The target is the small subunit of a bacterial assimilatory nitrite reductase [NAD(P)H].

Target sequence: MAEWKSICELDEIPRMGSRVVRSTSGNIAIFRTSGGEVFALRDQCPHKGGPLSQGLVHGNQVTCPLHGWKLRLDTGEAVAPDEGCTRRYPVRIDSGTVFLQL

Starting minibinder sequence: QNPLMAILMKLYFKFRDYGLSEEDAAEYFRVLREDYPDYDEVMEKFREEVEGSPAGRRLLAIHDRQ

The predicted pose of the binder on its target:
Amino acid sequence: MAEWKSICELDEIPRMGSRVVRSTSGNIAIFRTSGGEVFALRDQCPHKGGPLSQGLVHGNQVTCPLHGWKLRLDTGEAVAPDEGCTRRYPVRIDSGTVFLQL
Amino acid sequence: QNPLMAILMKLYFKFRDYGLSEEDAAEYFRVLREDYPDYDEVMEKFREEVEGSPAGRRLLAIHDRQ
């Protein structure tokens, strides 16, 4: 039932980086890996709310800038020994355009 | 000011404050070298900027092993 919304072109998201999307329920970070895969998470670390979009992307993970928690990009879950998760948003790429399901 | 330098400084600060595996740091250098035509020129300036700190020297050593 959630709508697919056109967000940006894939080339606008730097590899090993992210782009922030504002929504009514808060910021969403869209990450792009070294291999070019794209993932979207709520831009809020489950620990203390740090902006994951400002974190360091590596492999399929992002390291939050506040306290160094690692979150999996594909699930939004913290990497052990840390616990918790942030919301993951479905992402679709169609003809170079990135869509989010909000 | 320079887009690549900004990314390198962000990488340096996160490496210094939180660490990063050699494998992950090397991946950053590989991707940046692929994506930025001015990589060699900017890397030279980046080295001068961070080589005065222990974390900077460790990060540069990872770069130099690539």
């Amino acid at each position: 039932m959630a709508e697919w919304k056109s967000i940006c072109e894939l080339d606008e998201i730097p590899r090993m980086g992210s782009r922030v999307v504002r929504s009514t329920s808060g910021n969403i970070a869209i990450f792009r890996t070294s291999g070019g895969e794209v993932f979207a998470l709520r831009d809020q670390c489950p620990h203390k709310g740090g902006p994951l979009s400002q974190g360091l992307v590596h492999g399929n993970q992002v390291t939050c800038p506040l306290h160094g928690w690692k979150l999996r990009l594909d699930t939004g879950e913290a990497v052990a020994p840390d616990e918790g998760c942030t919301r993951r948003y479905p992402v679709r790429i169609d003809s170079g355009t990135v869509f989010l399901q909000l | 000011q320079n887009p690549l330098m900004a990314i390198l400084m962000k990488l340096y600060f996160k490496f210094r404050d939180y660490g990063l595996s050699e494998e992950d740091a090397a991946e950053y250098f590989r991707v940046l070298r692929e994506d930025y035509p001015d990589y060699d020129e900017v890397m030279e300036k980046f080295r001068e900027e961070v080589e005065g700190s222990p974390a900077g020297r460790r990060l540069l050593a990872i770069h130099d092993r690539q």

Every structure and every effect on binding described here is computed, reflecting a prediction model's judgment of the interface rather than a measurement.

## Step 1: Tyr18Phe + Tyr28Trp

Tyr18Phe + Tyr28Trp is predicted to leave the binder holding the target more tightly. In the binder's first helix, Tyr18 hydrogen-bonds to the backbone of target Leu66 and lies against His67 and Gly68. Phe18 gives up that bond but extends its packing to target Thr63 and Pro65, and binder Lys14 now reaches Pro65 too.

In the second helix, Trp28 keeps the tyrosine's packing against target Met16 and Leu56 and its hydrogen bond to the Val57 backbone, while losing the bond to the Met16 backbone and the packing against Val57. Broader nonpolar surfaces may outweigh the lost bonds, though neither swap can be credited alone. Both are carried forward.

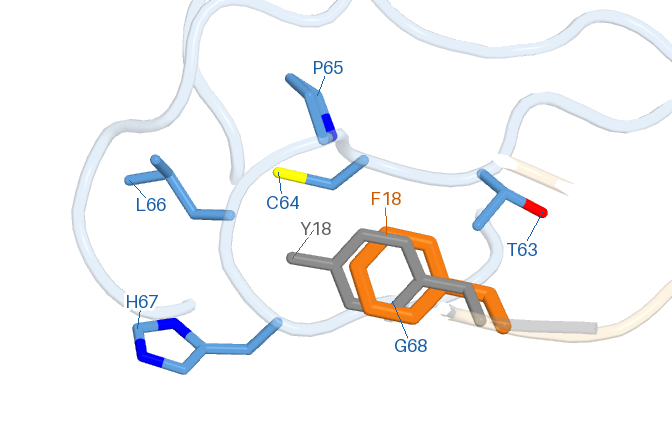
Tyr18Phe beside target residues Thr63 to Gly68, with the old side chain in gray, the new one in orange and the target's residues in blue. These views use one predicted model apiece and draw its polar contacts as dashes; the text counts only contacts that most of the models share.

## Step 2: Trp28Phe + Val31Ala

The predicted consequence of Trp28Phe + Val31Ala is much weaker binding than in the best design so far. Binder Val31, a helical turn beyond Trp28, rests against target Arg15, Met16 and Ser34. Shrinking both side chains plausibly uncovers Met16, but the model cannot place the variant reliably, so its contacts are unknown. Neither swap is kept.

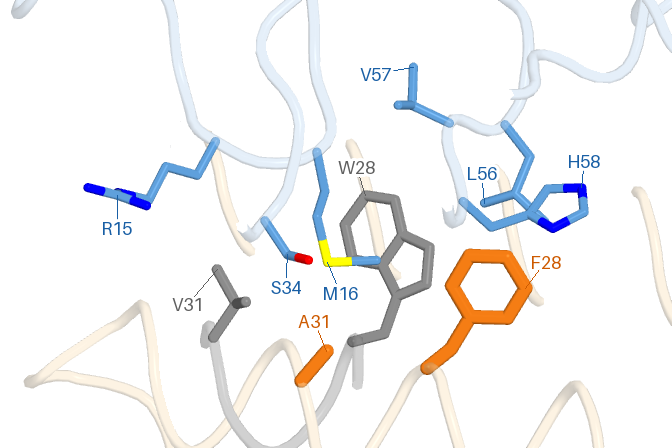
Trp28Phe + Val31Ala with target Arg15, Met16, Ser34 and Leu56 to His58.

## Step 3: Phe18Val

The computed outcome of Phe18Val is a far less stable complex. The binder's phenyl ring spreads across target Thr63, Pro65, His67 and Gly68, whereas valine yields no dependable pose. Valine is also nonpolar, so the loss suggests that reach and flat shape matter here. Phe18 stays.

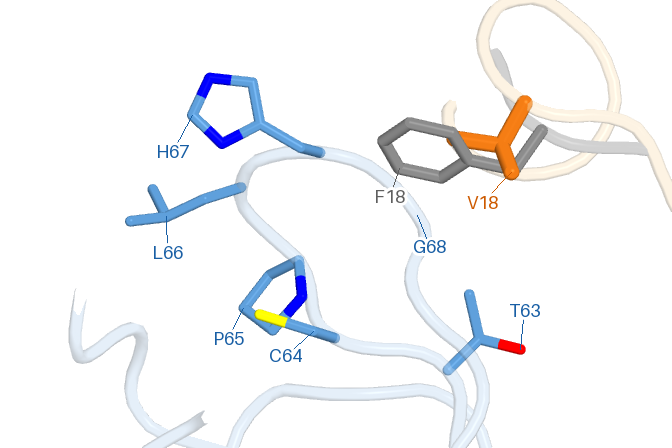
Phe18Val next to target residues Thr63 to Gly68.

## Step 4: Glu34Lys

For Glu34Lys, the model expects binding to fall sharply. Glu34, on the binder's second helix, forms a salt bridge with target Arg15. The variant's placement is uncertain, but reversing the charge presumably turns that attraction into repulsion. The swap is dropped.

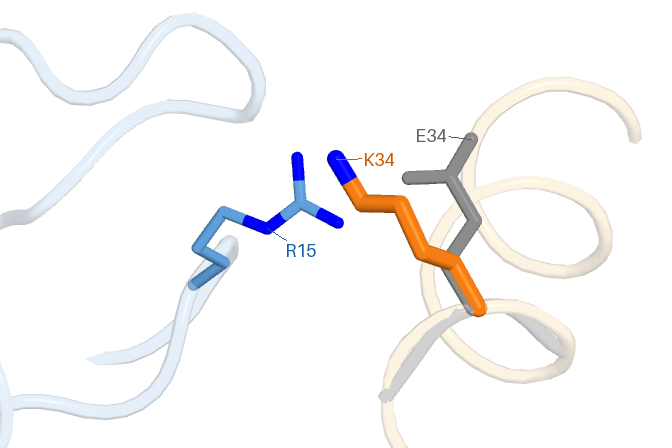
Glu34Lys near target Arg15, laid onto the earlier design's pose.

## Step 5: Val31Ser

Val31Ser is predicted to weaken binding greatly. Valine offers a branched hydrocarbon surface to target Arg15, Met16 and Ser34. Serine is smaller and costs more to remove from water, which may explain the loss, although no trustworthy structure shows its contacts. The binder keeps Val31.

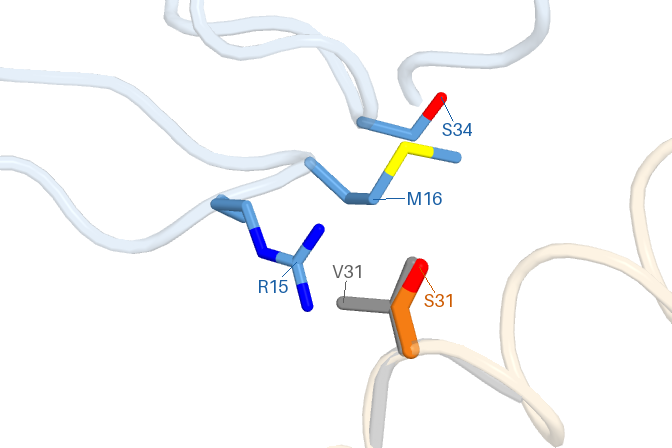
Val31Ser overlaid on the earlier pose, with target Arg15, Met16 and Ser34.

## Step 6: Val31Tyr + Glu34Ser

For this binder, Val31Tyr + Glu34Ser is expected to hinder binding severely. Both original residues meet target Arg15, valine by packing and glutamate by charge. Tyrosine may crowd the site and serine cannot form the salt bridge, but the pose is unresolved and their effects cannot be separated. The pair is discarded.

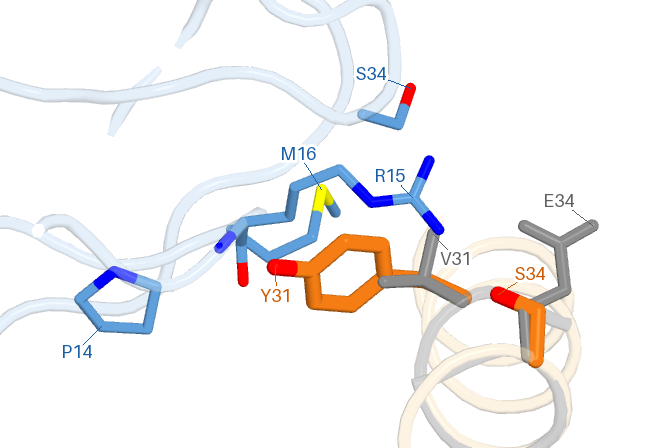
Val31Tyr + Glu34Ser on the earlier pose, with target Pro14 to Met16 and Ser34.

## Step 7: Glu27Thr + Trp28Phe

In the model, Glu27Thr + Trp28Phe leaves the binder much more loosely attached. From the second helix, Glu27 lies against target Met16 and Ser34 and hydrogen-bonds to Ser34 and the Gly59 backbone. Threonine may be too short for this, while phenylalanine lacks the ring NH that tryptophan can offer target Val57. No clear arrangement emerges, and neither swap is retained.

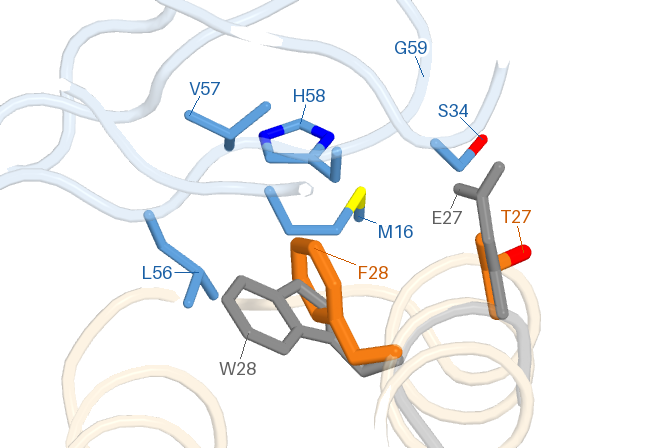
Glu27Thr + Trp28Phe on the earlier pose, with target Met16, Ser34 and Leu56 to Gly59.

## Step 8: Glu27Gln + Glu34Asp

The expected consequence of Glu27Gln + Glu34Asp is greatly weakened binding. Both swaps look conservative, yet glutamine alters the hydrogen-bonding group facing target Ser34 and Gly59, and aspartate has less reach toward target Arg15. Either could matter, and the uncertain structure cannot tell us which. Both glutamates remain.

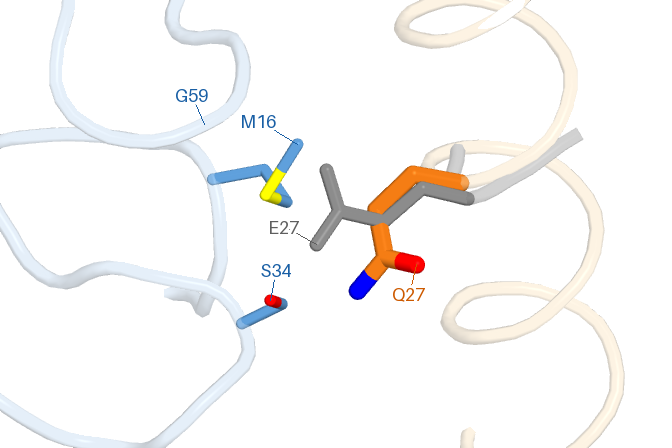
Glu27Gln overlaid on the earlier pose, with target Met16, Ser34 and Gly59.

## Step 9: Lys10Arg + Glu27Gln

The modelled outcome of Lys10Arg + Glu27Gln is a strongly destabilized complex. Lys10, in the binder's first helix, only grazes target Gln54, while Glu27 has well-defined hydrogen bonds. This makes Glu27Gln, shared with the previous step, the likelier cause, but it is not isolated and the new contacts are unknown. Both swaps are set aside.

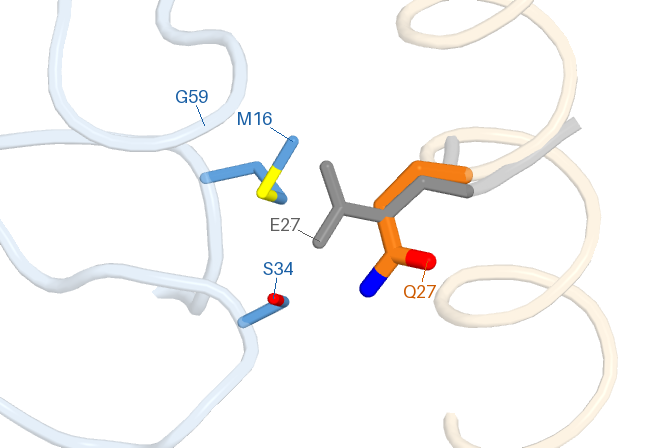
Glu27Gln among target Met16, Ser34 and Gly59, placed on the earlier pose.

## Step 10: Phe18Gln

With Phe18Gln, the model expects a steep drop in binding. Glutamine is longer than the valine tried earlier, yet it too gives no reliable pose. A flexible, polar side chain seems a poor substitute for a ring lying on the target's Pro65 to Gly68 loop. Phe18 is retained.

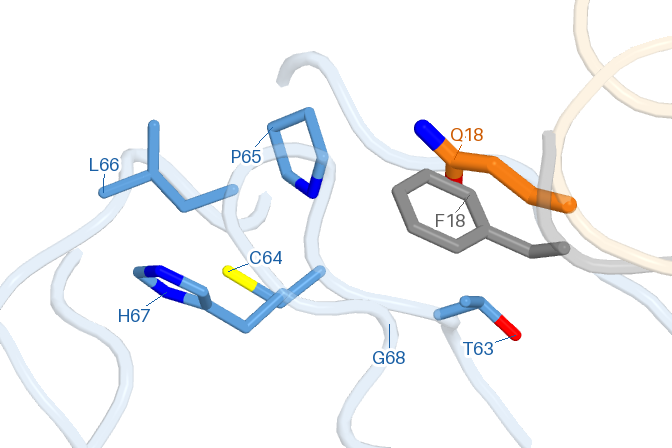
Phe18Gln alongside target residues Thr63 to Gly68.

## Step 11: Trp28Leu

Trp28Leu weakens predicted binding. Leucine is chemically suited to target Met16 and Leu56, but it has less surface than tryptophan and its side chain cannot hydrogen-bond to the Val57 backbone. Either shortfall may be responsible, since the model does not settle on a placement. Trp28 stays.

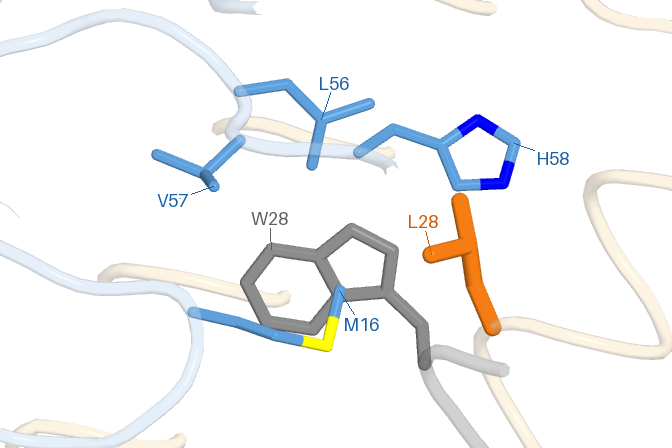
Trp28Leu with target Met16, Leu56, Val57 and His58.

## Step 12: Asp35Trp

In this binder, Asp35Trp is predicted to hinder binding badly. Like its second-helix neighbor Glu34, Asp35 forms a salt bridge with target Arg15. Tryptophan removes the charge and adds bulk, and without a credible pose either explanation remains open. The swap is rejected.

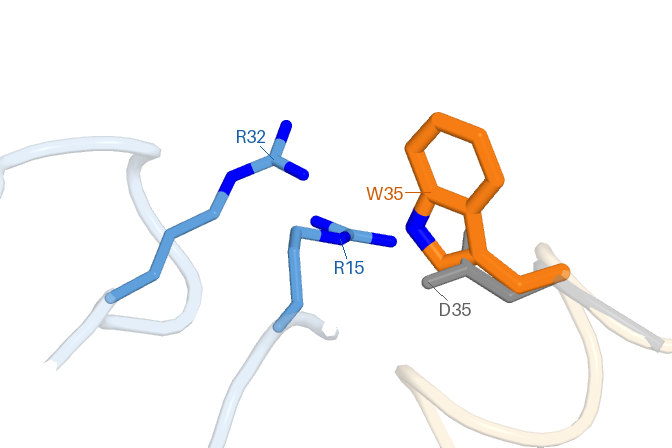
Asp35Trp on the earlier pose, with target Arg15 and Arg32.

## Step 13: Lys10Arg + Glu34Val

Lys10Arg + Glu34Val is expected to leave the binder gripping the target far less tightly. The first swap preserves the charge near target Gln54, while the second removes a salt-bridge partner of target Arg15. The variant's contacts are unresolved, but losing that bridge would fit the result for Glu34Lys. Neither swap is adopted.

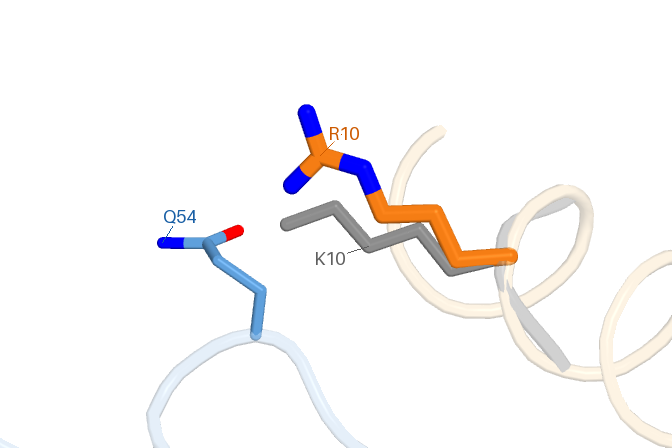
Lys10Arg near target Gln54, overlaid on the earlier pose.

## Step 14: Ile7Arg

The computed consequence of Ile7Arg is greatly strengthened binding. Ile7, early in the binder's first helix, makes no consistent contact with the target. Arg7 rests against target Pro14 and hydrogen-bonds to the backbone of Arg15 and Met16.

A positive residue near target Arg15 might seem unpromising, but its partner here is the main chain, whose carbonyl oxygens readily accept hydrogen bonds from arginine. The long side chain appears to add an anchor that isoleucine cannot supply. This variant becomes the best design so far.

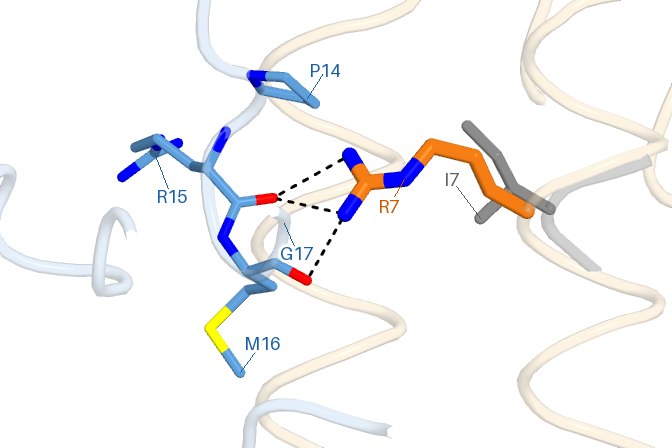
Ile7Arg with target Pro14, Arg15, Met16 and Gly17.

## Step 15: Phe18Asn + Trp28Ile

The predicted outcome of Phe18Asn + Trp28Ile is a much less stable complex. Asn18 finds no lasting contact where the ring lay, and Ile28 still touches target Met16 and Leu56 but lacks the bond to Val57.

The changes spread along the binder's first helix. Lys10 gains a hydrogen bond to the target's Gln54 backbone and Lys14 trades target Pro65 for Thr63, while Arg7 loses target Pro14 and Leu11 loses target Leu56. The aromatic pair may therefore help seat the whole helix, and both rings are kept.

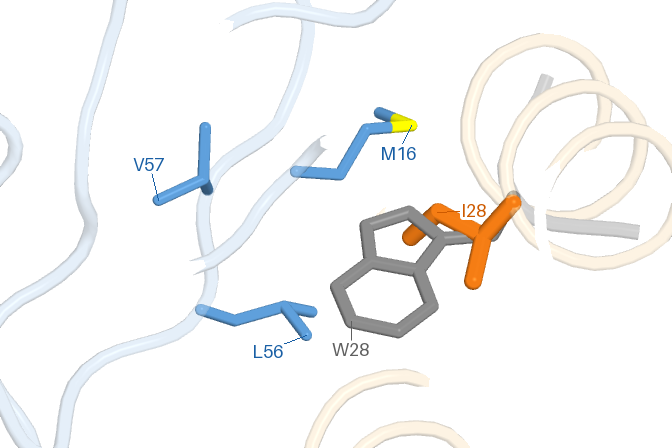
Trp28Ile with target Met16, Leu56 and Val57.

## Step 16: Arg7Ile + Phe18Tyr

For Arg7Ile + Phe18Tyr, the model expects binding to fall a long way. Both positions return to their starting residues, and the pose becomes uncertain. Given step 14, losing arginine's bonds to the target's Arg15 and Met16 backbone could account for much of the decline, so little can be inferred about tyrosine's hydroxyl. Neither reversal is kept.

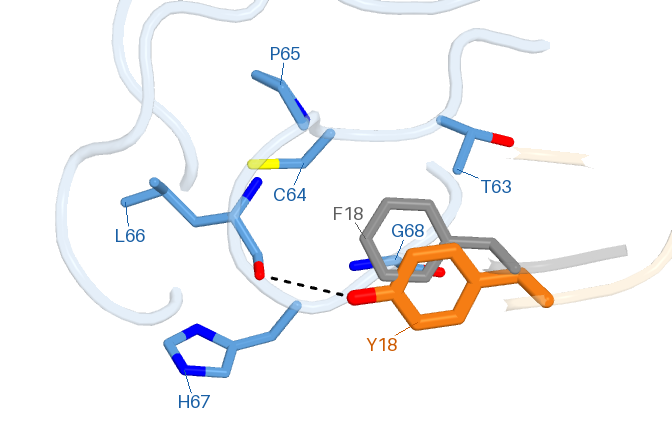
Phe18Tyr beside target residues Thr63 to Gly68.

## Step 17: Glu27Tyr + Val31Gln

Glu27Tyr + Val31Gln sharply weakens modelled binding. Both original side chains lie against target Met16 and Ser34. A bulky ring could disrupt glutamate's hydrogen bonds, and a polar amide may fit poorly in valine's place, though no dependable structure confirms either idea. The best design so far is unchanged.

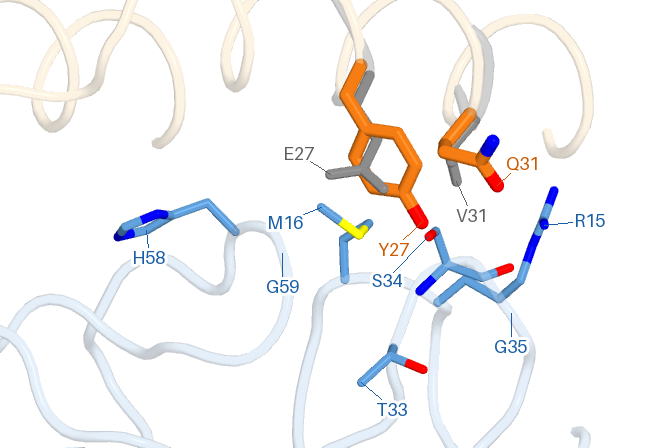
Glu27Tyr + Val31Gln on the earlier pose, with target residues including Arg15, Met16, Ser34 and Gly59.

## Step 18: Lys14Val

For this binder, Lys14Val is predicted to help binding. On the first helix, Lys14 contacts target Leu56 and Pro65, whereas Val14 contacts Leu56 and Thr63. A compact, uncharged side chain may suit this largely nonpolar patch better than a flexible, charged one.

Elsewhere, binder Arg7 and Phe18 lose their packing against target Pro14 and Thr63 respectively, and binder Glu27 loses its bond to target Gly59. The contacts alone therefore do not explain the gain. Val14 is carried forward.

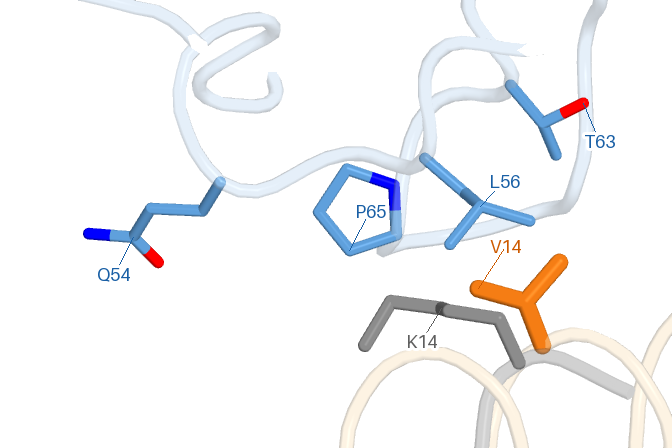
Lys14Val with target Gln54, Leu56, Thr63 and Pro65.

## Step 19: Trp28Asp

By the model's estimate, Trp28Asp leaves the binder less tightly bound. Asp28 only brushes target Met16, Leu56 and Val57, where tryptophan provides packing and a backbone hydrogen bond. A short, charged side chain likely suits this nonpolar surface poorly, and a new bond from binder Lys10 to the target's Gly55 backbone apparently does not compensate. Trp28 remains.

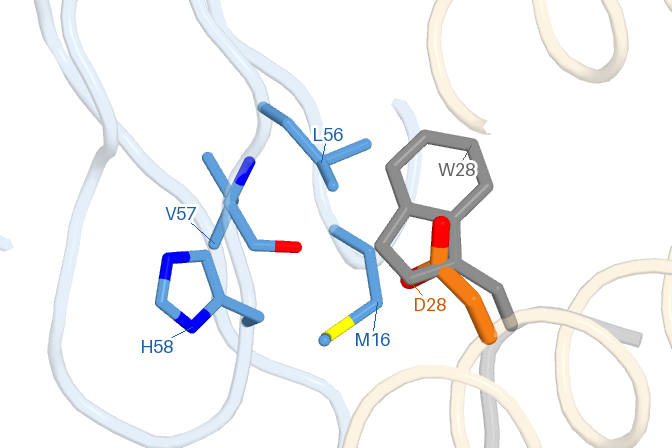
Trp28Asp with target Met16, Leu56, Val57 and His58.

## What the predictions favor

The best design overall comes from step 18. It carries Ile7Arg + Lys14Val + Tyr18Phe + Tyr28Trp, has a confidently modelled interface and is predicted to bind far better than the start.

Final sequence: QNPLMARLMKLYFVFRDFGLSEEDAAEWFRVLREDYPDYDEVMEKFREEVEGSPAGRRLLAIHDRQ

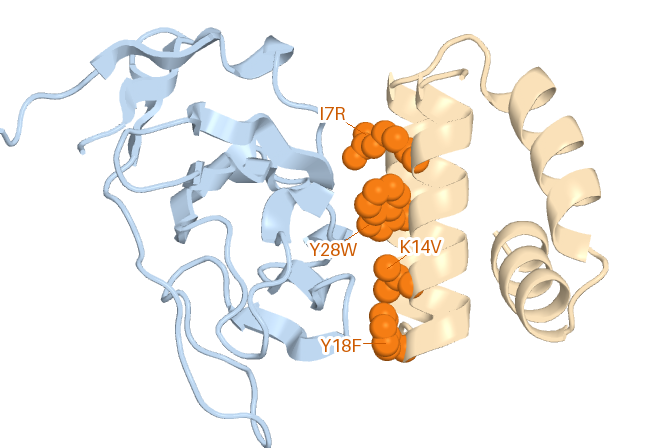
The final complex, with the target in pale blue, the binder in pale orange and the side chains that differ from the start as orange spheres.

The predictions favor a binder that covers target Met16 and Leu56 with nonpolar side chains: tryptophan at 28, which also bonds to the target's Val57 backbone, and compact valines at 14 and 31. Binder Leu11 and Leu20 add to this cover and Asp24 hydrogen-bonds to target His58, though these three are never varied. Position 18 does best with an aromatic ring against the target's Pro65 to Gly68 loop.

Around this center, the model prefers arginine at binder position 7 to reach the target's Arg15 and Met16 backbone, glutamate at 34 and aspartate at 35 to pair with target Arg15, and probably glutamate at 27 facing target Ser34. It disfavors replacing the rings at 18 and 28 with nonaromatic side chains, making position 31 polar, and removing or reversing the negative charges at 34 and 35.